The target was an S24 family peptidase from a Gammaproteobacteria bacterium, possibly a single domain of it: MDGCANNEPYALQVTDSSMEPEFPKGCVIISEPNGVLENGCYVIGSDGGELVFRQLLIDDRGWRLHALQGDHADIPIDGPEAIRGRVVQRAGKSRKDRKAYL

The starting antibody Fv, with each chain numbered sequentially, was: VH: EVQLVQSGAEVKKPGASVKVSCKASGYTFTDYAISWVRQAPGQRLEWMGYINPKSGETKYNEKFTGRVTITRDTSASTAYMELSSLRSEDTAVYYCARPGRGPGTELSHYFAYWGQGTLVTVSS VL: DIQMTQSPSSLSASVGDRVTITCRASQDVLDLLNWYQQKPGKAPKLLLYYASFLRSGVPSRFSGSGSGTDYTLTISSLQPEDFATYFCQQSFEFPLTFGGGTKVEIK

Co-folded model of the target and the binder:
């Protein structure tokens, strides 16, 4: 039961403004593939084969991928299969922008 | 168990070439990049380049432009690094290394697994 | 290229001491900073990645901190097996670059 390769966190750079102001364009986010999924957490998801970075919402309406900027429609998803990882850390362009999401 | 096993030590004269192999096992070879990193005696580690084994695409440190070629044989799960026009300052231990994994567009170049190293000695 | 500067270049410490090693990048590397241990004649061993993530199997006395350009590796209680050279490495942009190393000697 050693460290499995599918546990390995990975880093992505945020390339648009859809998750501002919490995740400014250009910041680096670190995702855990096996992170616990819960309402309100931040995730890397798949939409039509493309990676998207969104807030995961789980409630009576189901699972959906929500952009923090209000000009993006929620993306309904069927469940955890669309999720590639839970975002656990942000690093920004300034040293004070580091934040953990536990 | 992930393993990277490199070919044995080499002694070369200036102007020659060397080709070092790195045989991978314990994982799907085409799922991870292979980087090459060298260390001259008493010196820092120096990244030389990587190959994406699925596509064959490479990226090189410009310091080695024109002298380094990284290739692979997917059927043998083996990567190769060839360094040409050798000089005495190319005397070093050469390592292959494998990074972590992500969905394919990620910044995952931390080196979790290393070969045992191959000493290349360049002397006249 | 991003230049990586480590300090100190060497240090001597006793078993049980708290040891702190610093790494400074010539520009922000956005937590894409990794730490390796290397013993004589051996390949480097990854200790920490993304500044503060501890690799599975690495003892918890190792920790990483910092952000931006300034990063720190801490060994909370030095053990005899921790005699080694420690290197930082940035993975923010190519070419990937390593620090010059910090040699830790046990008294």
């Amino acid at each position: 039961m050693d460290g499995c390769a599918n546990n390995e966190p990975y880093a992505l750079q945020v390339t648009d403004s859809s998750m501002e102001p919490e995740f400014p364009k250009g910041c680096v986010i670190i995702s855990e593939p096996n992170g616990v999924l819960e309402n309100g957490c931040y995730v890397i998801g798949s939409d039509g084969g493309e990676l998207v970075f969104r807030q995961l919402l789980i409630d009576d309406r189901g699972w959906r991928l929500h952009a923090l900027q209000g000009d993006h429609a929620d993306i309904p998803i069927d469940g955890p299969e669309a999720i590639r990882g839970r975002v656990v850390q942000r690093a920004g362009k300034s040293r004070k922008d580091r934040k953990a999401y536990l | 168990e992930v393993q990277l096993v490199q070919s044995g030590a080499e002694v070369k004269k200036p102007g020659a070439s060397v080709k070092v192999s790195c045989k991978a096992s314990g994982y799907t070879f085409t799922d991870y990049a292979i980087s090459w990193v060298r260390q001259a005696p008493g010196q820092r580690l120096e990244w030389m380049g990587y190959i994406n084994p699925k596509s064959g695409e490479t990226k090189y440190n410009e310091k080695f432009t024109g002298r380094v070629t990284i290739t692979r044989d997917t059927s043998a799960s083996t990567a190769y690094m060839e360094l040409s026009s050798l000089r005495s300052e190319d005397t070093a231990v050469y390592y292959c290394a494998r990074p972590g994994r992500g969905p394919g567009t990620e910044l995952s170049h931390y080196f979790a697994y290393w070969g045992q190293g191959t000493l290349v000695t360049v002397s006249s | 290229d991003i230049q990586m500067t480590q300090s100190p270049s060497s240090l001597s410490a006793s078993v049980g001491d708290r040891v702190t090693i610093t790494c400074r990048a010539s520009q922000d590397v956005l937590d894409l900073l990794n730490w390796y241990q290397q013993k004589p004649g051996k390949a480097p061993k990854l200790l920490l990645y993304y500044a503060s993530f501890l690799r599975s199997g690495v003892p918890s006395r190792f920790s990483g901190s910092g952000s931006g350009t300034d990063y720190t590796l801490t060994i909370s209680s030095l053990q005899p097996e921790d005699f080694a050279t420690y290197f930082c490495q940035q993975s923010f942009e190519f070419p990937l670059t390593f620090g010059g190393g910090t040699k830790v000697e046990i008294k």

The site centered on the target's Tyr10–Gln13 strand, the adjoining Pro9, and nonpolar strand residues Val28 and Ile30. Heavy CDR-H3 and light CDR-L2 met around Tyr10–Gln13, while light CDR-L1 reached target Val28, Gln89, Lys93 and Arg98. All structures and effects on binding described here were computed, and none was measured.

The first variant, heavy Gly102→Leu/Glu106→Gly/Leu107→Trp, ranked far worse than the start. It could not be placed reliably on the target. Heavy Leu107 had rested on target Ala11, Leu12 and Gln13, where tryptophan may have been too bulky, though the glycine exchanges could also have reshaped the loop.

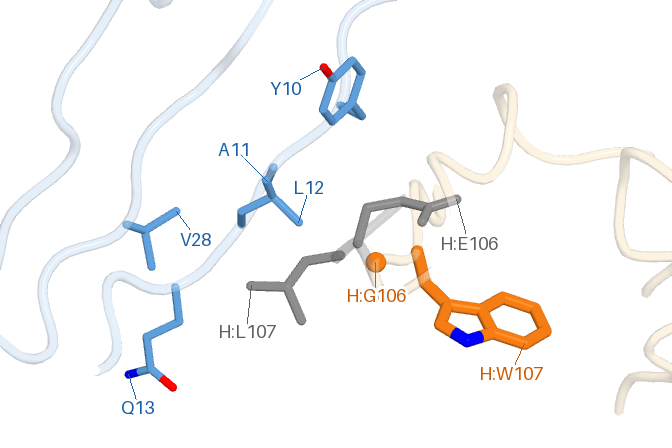
Heavy Leu107→Trp/Glu106→Gly near target Tyr10–Gln13 and Val28, with old side chains gray, new ones orange and target residues blue. Only one of the repeated predictions is pictured each time, with dashes for its possible hydrogen bonds; the discussion ignores those that don't recur across predictions.

Heavy Pro103→Ser/Tyr110→Ile with light Tyr49→Ser also came out far behind in the prediction. No dependable binding arrangement emerged. Heavy Pro103 had touched target Tyr10 and Leu51, while both tyrosines had engaged target Pro9, so the loss could not be traced to one position.

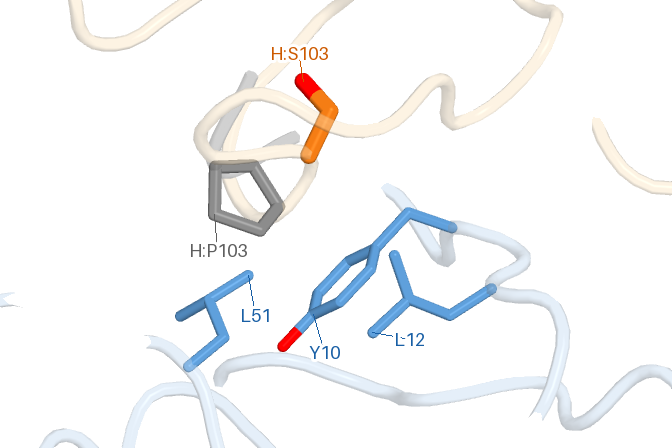
Heavy Pro103→Ser near target Tyr10, Leu12 and Leu51.

With heavy Ala33→Tyr and light Asp28→Thr/Leu30→Tyr, predicted binding was much stronger. Light Thr28 kept the contact with target Lys93 and added a hydrogen bond to its backbone. Light Tyr30 covered target Val28, Gly92 and Lys93 as leucine had, perhaps more fully with its broad ring. Heavy position 33 made no lasting contact before or after, but heavy Arg101 gained a hydrogen bond to target Asn6. All three substitutions were carried forward.

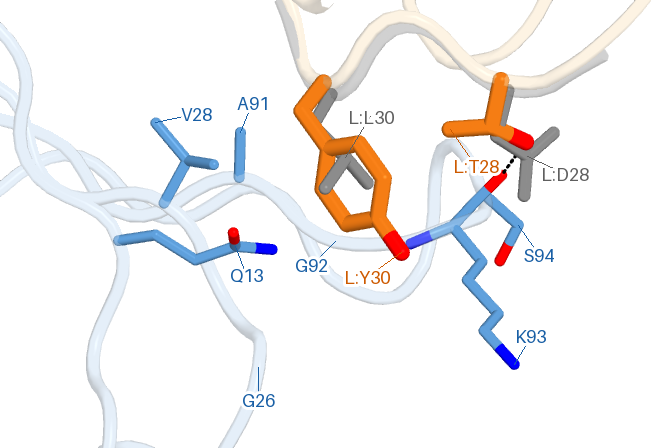
Light Leu30→Tyr/Asp28→Thr beside target Val28, Gly92 and Lys93.

Light Phe53→Tyr/Phe92→Arg ranked worse than the best design so far. Light Tyr53 gained a hydrogen bond to target Glu32 but lost target Val88, and light Arg92 gave up a faint contact with target Val28. Hydrogen bonds to target Asn6, Pro9 and Arg98 vanished elsewhere, possibly outweighing the new one.

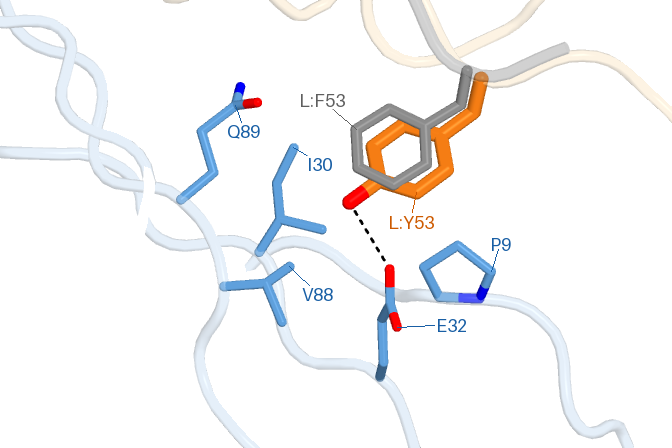
Light Phe53→Tyr among target Pro9, Ile30, Glu32 and Val88.

Heavy Gly100→Met with light Ser91→Gly came out ahead in the prediction. Methionine lay against target Glu8, which glycine had only grazed, while light position 91 stayed out of steady contact. CDR-H3 appeared to resettle: heavy Arg101 bonded to the backbone of target Glu8 and joined heavy Glu106 against target Tyr10, as heavy Pro103 and Tyr110 lost their earlier contacts. Both substitutions were kept.

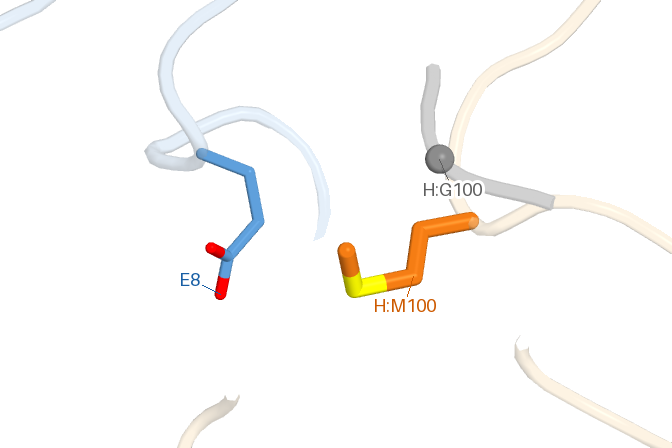
Heavy Gly100→Met beside target Glu8.

Predicted binding was far weaker for light Asp31→His/Leu32→Arg. The model found no convincing complex. Light Asp31 had formed a salt bridge with target Arg98 and a hydrogen bond with target Gln89, and light Leu32 had touched target Val28. Removing the acid and putting a charge beside a nonpolar residue were both plausible causes.

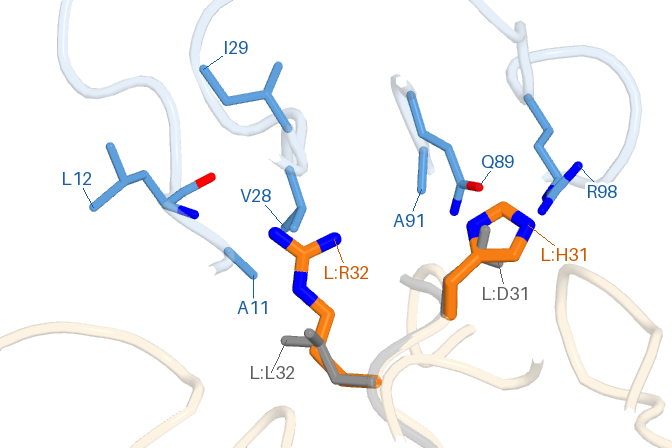
Light Asp31→His/Leu32→Arg, laid onto the earlier design's pose, near target Val28, Gln89 and Arg98.

Heavy Glu106→Lys/Leu107→Ala with light Phe53→Leu ranked far worse. Heavy Lys106 shifted from target Tyr10 to Gln13. Heavy Ala107 lost leucine's backbone hydrogen bond with target Ala11 and its contact with target Val28, and light Leu53 no longer reached target Ile30. The smaller side chains probably left nonpolar surface uncovered.

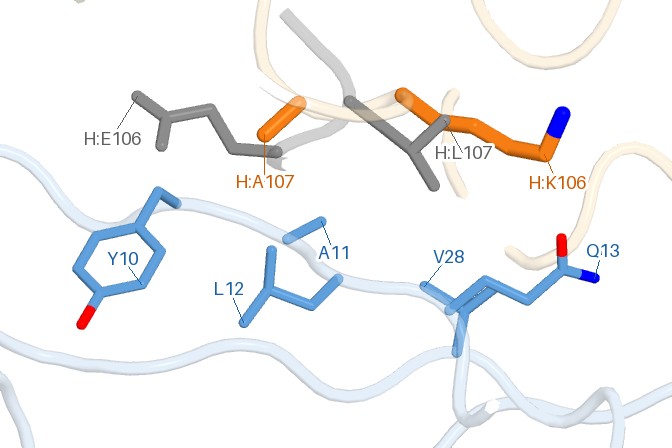
Heavy Leu107→Ala/Glu106→Lys along target Tyr10–Gln13 and Val28.

Light Tyr30→Leu/Phe53→Tyr came out behind in the prediction. Leucine retained target Val28 and Gly92 but fell short of Ala91 and Lys93, and light Thr28 lost a hydrogen bond to the backbone of target Gly92. Light Tyr53 again bonded to target Glu32, again without a net gain.

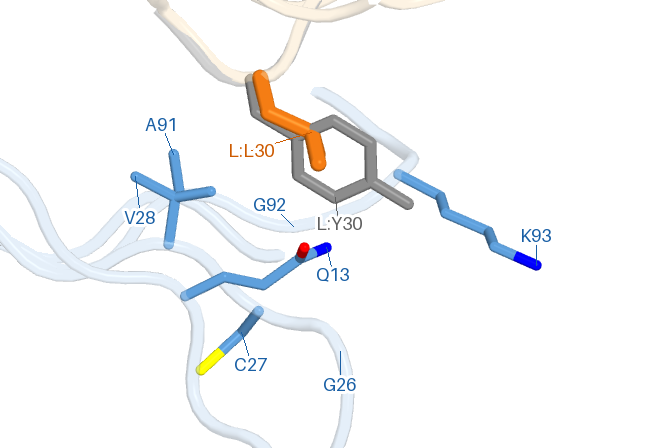
Light Tyr30→Leu near target Val28 and Ala91–Lys93.

For heavy Arg101→Leu with light Tyr50→Met, predicted binding was weaker. Both new side chains preserved nonpolar contacts, including those with target Tyr10. However, leucine could not replace arginine's hydrogen bonds to the backbone of target Asn6 and Glu8, nor did methionine keep tyrosine's bond to the backbone of target Ala11. Filling the space was apparently not enough.

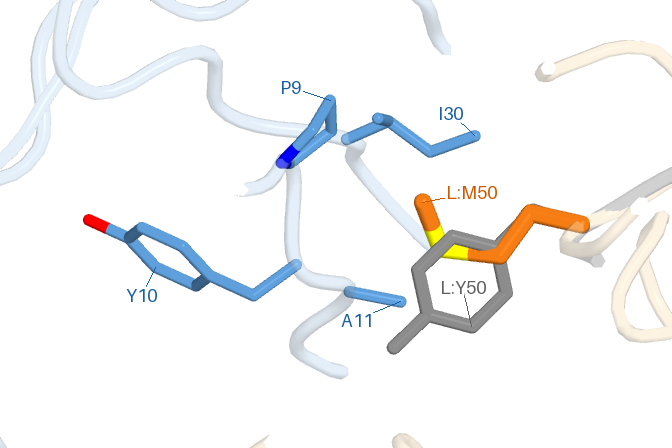
Light Tyr50→Met against target Pro9–Ala11 and Ile30.

The variant with heavy Met100→Gly and light Tyr30→Phe ranked worse. Glycine withdrew from target Glu8, whose hydrogen bond passed from light Tyr49 to heavy Tyr110. Phenylalanine kept most of tyrosine's contacts but lost target Ala91. Either substitution could have accounted for the decline.

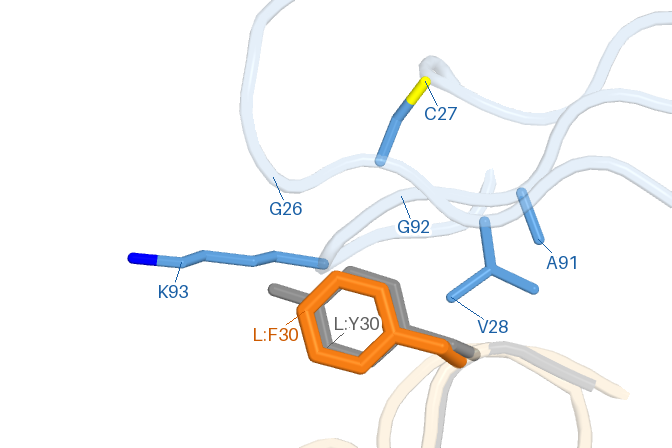
Light Tyr30→Phe near target Val28 and Ala91–Lys93.

Pairing heavy Met100→Gly with light Thr28→Asp put the design far behind in the prediction. The changes around target Glu8 recurred, and light Asp28 lost threonine's hydrogen bonds to the backbone of target Gly92 and Lys93. Since the drop exceeded the previous variant's, those bonds seemed more valuable than an acid beside the lysine.

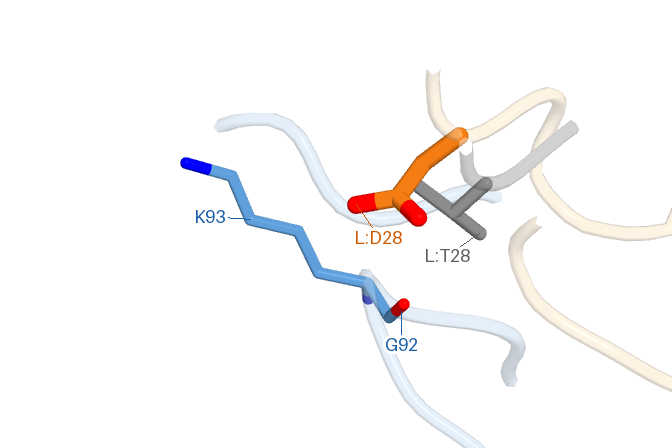
Light Thr28→Asp beside target Gly92 and Lys93.

Heavy Leu107→Ala with light Tyr50→Gln gave much weaker predicted binding. Alanine held the backbone hydrogen bond with target Ala11 this time but lost target Val28. Glutamine touched only target Ile30, surrendering tyrosine's hold on target Tyr10 and Ala11. Thinner coverage of this strand likely outweighed a new bond from heavy Arg101 to the backbone of target Ala5.

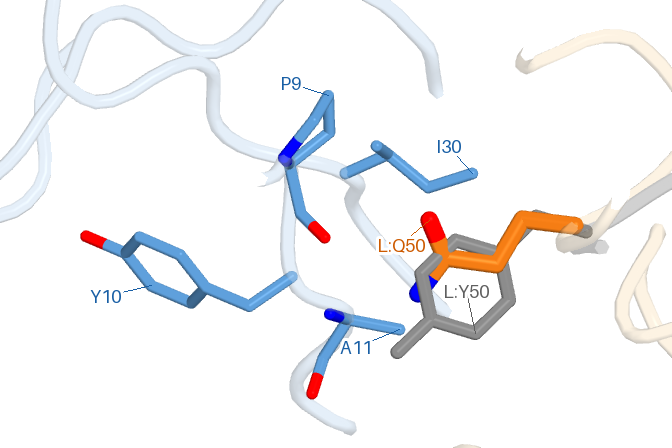
Light Tyr50→Gln near target Pro9–Ala11 and Ile30.

Light Leu32→Phe/Tyr50→Leu ranked far worse. Despite its size, light Phe32 lost steady contact with target Val28. Light Leu50 covered tyrosine's nonpolar partners but, like methionine and glutamine, lacked the hydrogen bond to target Ala11. Shape and polar pairing both seemed to matter here.

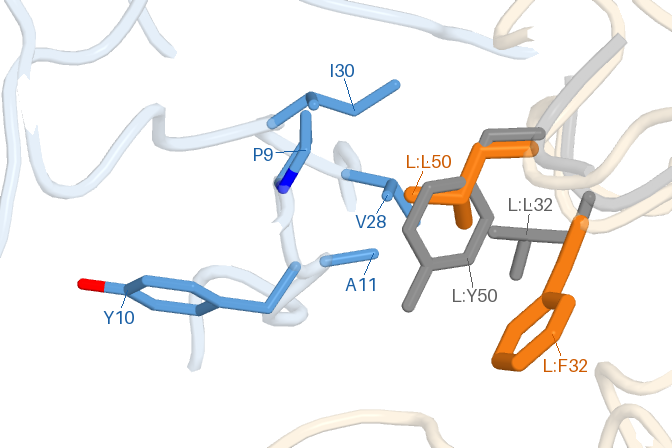
Light Tyr50→Leu/Leu32→Phe near target Tyr10, Ala11, Val28 and Ile30.

Heavy Thr105→Ser with light Tyr30→Arg came out far behind in the prediction. Its position on the target was uncertain. Heavy Thr105 had only brushed target Leu12 and Leu51, so suspicion fell more on the arginine, which replaced a well-seated ring with a positive charge near target Lys93.

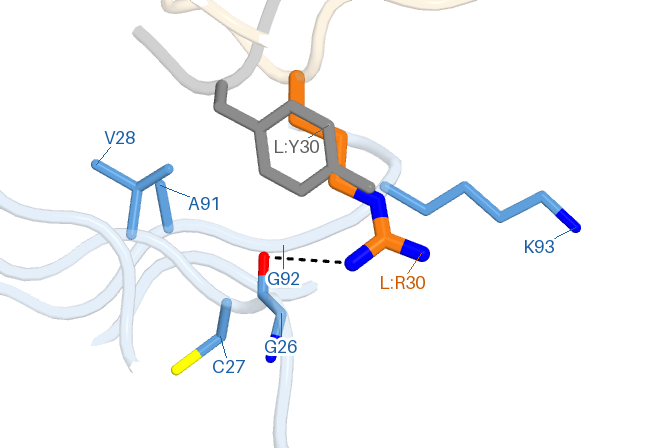
Light Tyr30→Arg near target Val28 and Ala91–Lys93.

Predicted binding was also far weaker with heavy Arg101→Val/Thr105→Glu and light Tyr30→His. No trustworthy complex was obtained. Valine could not supply arginine's hydrogen bonds to target Asn6 and Glu8, and histidine offered target Val28 a smaller, more polar ring, but the effects could not be separated.

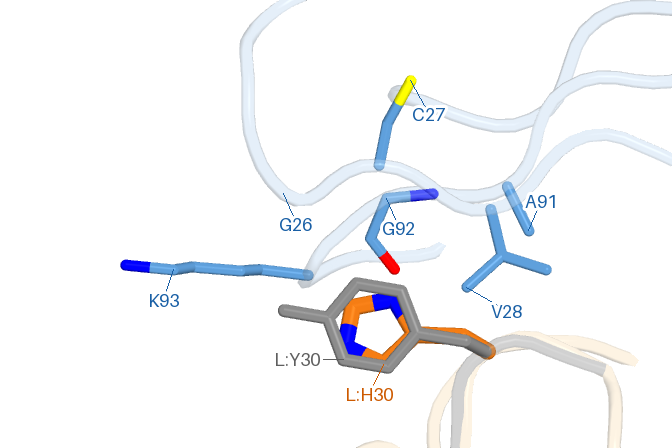
Light Tyr30→His, laid onto the earlier design's pose, near target Val28 and Ala91–Lys93.

Heavy Pro103→Gly/Thr105→Asp ranked better. Neither new residue did more than graze the target, glycine at Cys4 and aspartate at Ala11 and Leu12. Elsewhere, heavy Arg101 gained contact and a backbone hydrogen bond with target Cys4, and heavy Asp31 reached target Asp2. A more flexible CDR-H3 may have accommodated the target's N-terminal helix. Both substitutions were carried forward.

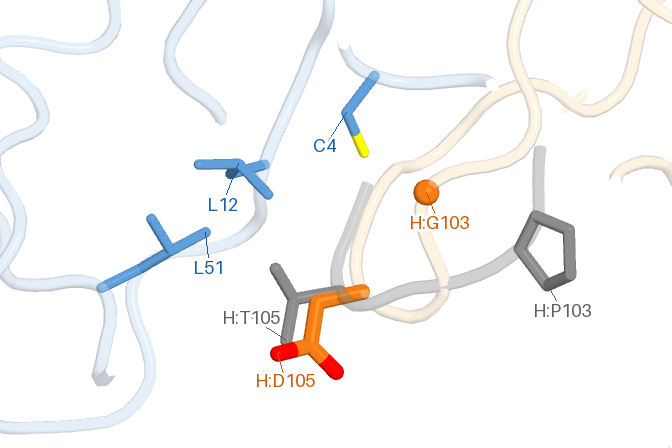
Heavy Pro103→Gly/Thr105→Asp near target Cys4, Leu12 and Leu51.

Heavy Arg101→Lys with light Ser56→Gly came out behind in the prediction. Lysine kept the charge and the contact with target Tyr10 but lost the hydrogen bonds to the backbone of target Cys4, Asn6 and Glu8. Heavy Asp31 and Tyr32 also lost touch with the target's N-terminus. Light Ser56 had hardly met target Glu8, so arginine's branched array of hydrogen-bond donors was probably the greater loss.

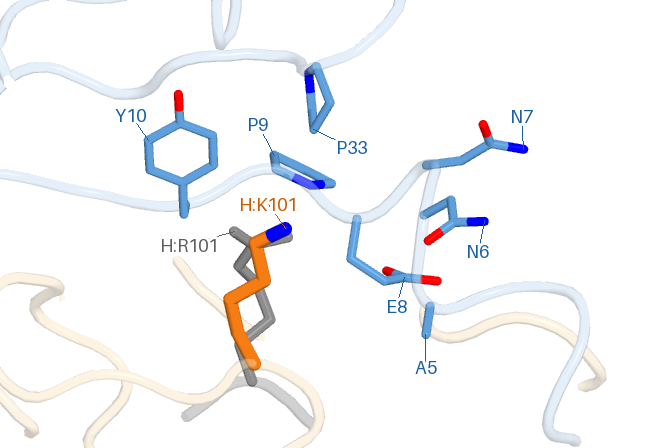
Heavy Arg101→Lys near target Asn6, Glu8 and Tyr10.

Light Tyr30→Leu/Tyr50→Ser ranked far worse. The antibody could not be positioned with any certainty. The variant removed both the ring covering target Val28 and Ala91–Lys93 and the ring engaging target Tyr10, Ala11 and Ile30, presumably leaving too little support.

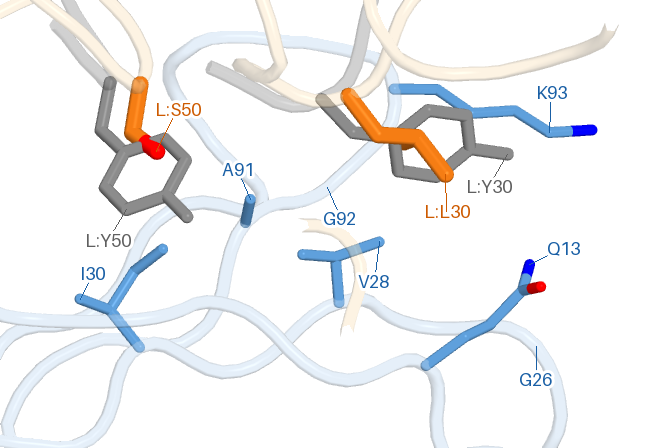
Light Tyr30→Leu/Tyr50→Ser near target Val28, Ile30 and Ala91–Lys93.

The best design overall combined heavy Ala33→Tyr/Gly100→Met/Pro103→Gly/Thr105→Asp with light Asp28→Thr/Leu30→Tyr/Ser91→Gly. It ranked far better than the start, with a confidently modelled interface: VH: EVQLVQSGAEVKKPGASVKVSCKASGYTFTDYYISWVRQAPGQRLEWMGYINPKSGETKYNEKFTGRVTITRDTSASTAYMELSSLRSEDTAVYYCARPMRGGGDELSHYFAYWGQGTLVTVSS VL: DIQMTQSPSSLSASVGDRVTITCRASQTVYDLLNWYQQKPGKAPKLLLYYASFLRSGVPSRFSGSGSGTDYTLTISSLQPEDFATYFCQQGFEFPLTFGGGTKVEIK

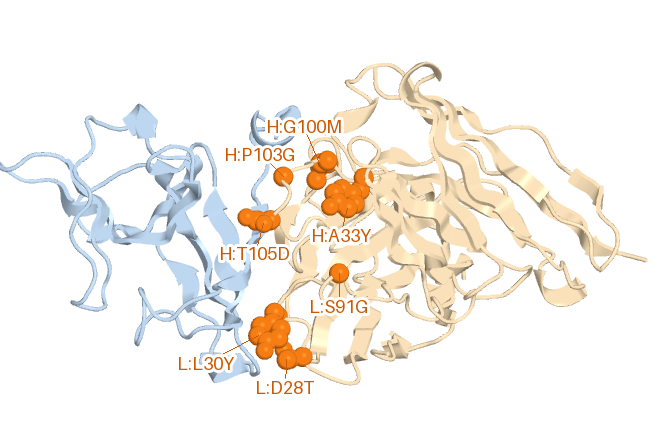
The final complex, with the target pale blue, the antibody pale orange and side chains that differ from the start as orange spheres.

Although substitutions were never tried singly, the predictions favored a consistent pattern of nonpolar cover combined with hydrogen bonds to the target's backbone. Around target Ala11, Val28 and Ile30, they favored leucine at heavy 107 and light 32, tyrosine at light 50 and phenylalanine at light 53. Along target Gln89–Arg98, they favored a small hydroxyl-bearing threonine at light 28, a tyrosine ring at light 30 and an acid at light 31 to pair with target Arg98. Toward the target's N-terminus, they favored arginine at heavy 101 for the exposed backbone, methionine at heavy 100 against target Glu8, and the heavy Gly103/Asp105 pair, whose benefit appeared indirect.

The predictions argued against shrinking or enlarging those leucines, placing positive charge at light 30 or 32, and trading heavy Arg101 or light Tyr50 for side chains that preserved only charge or nonpolar contact.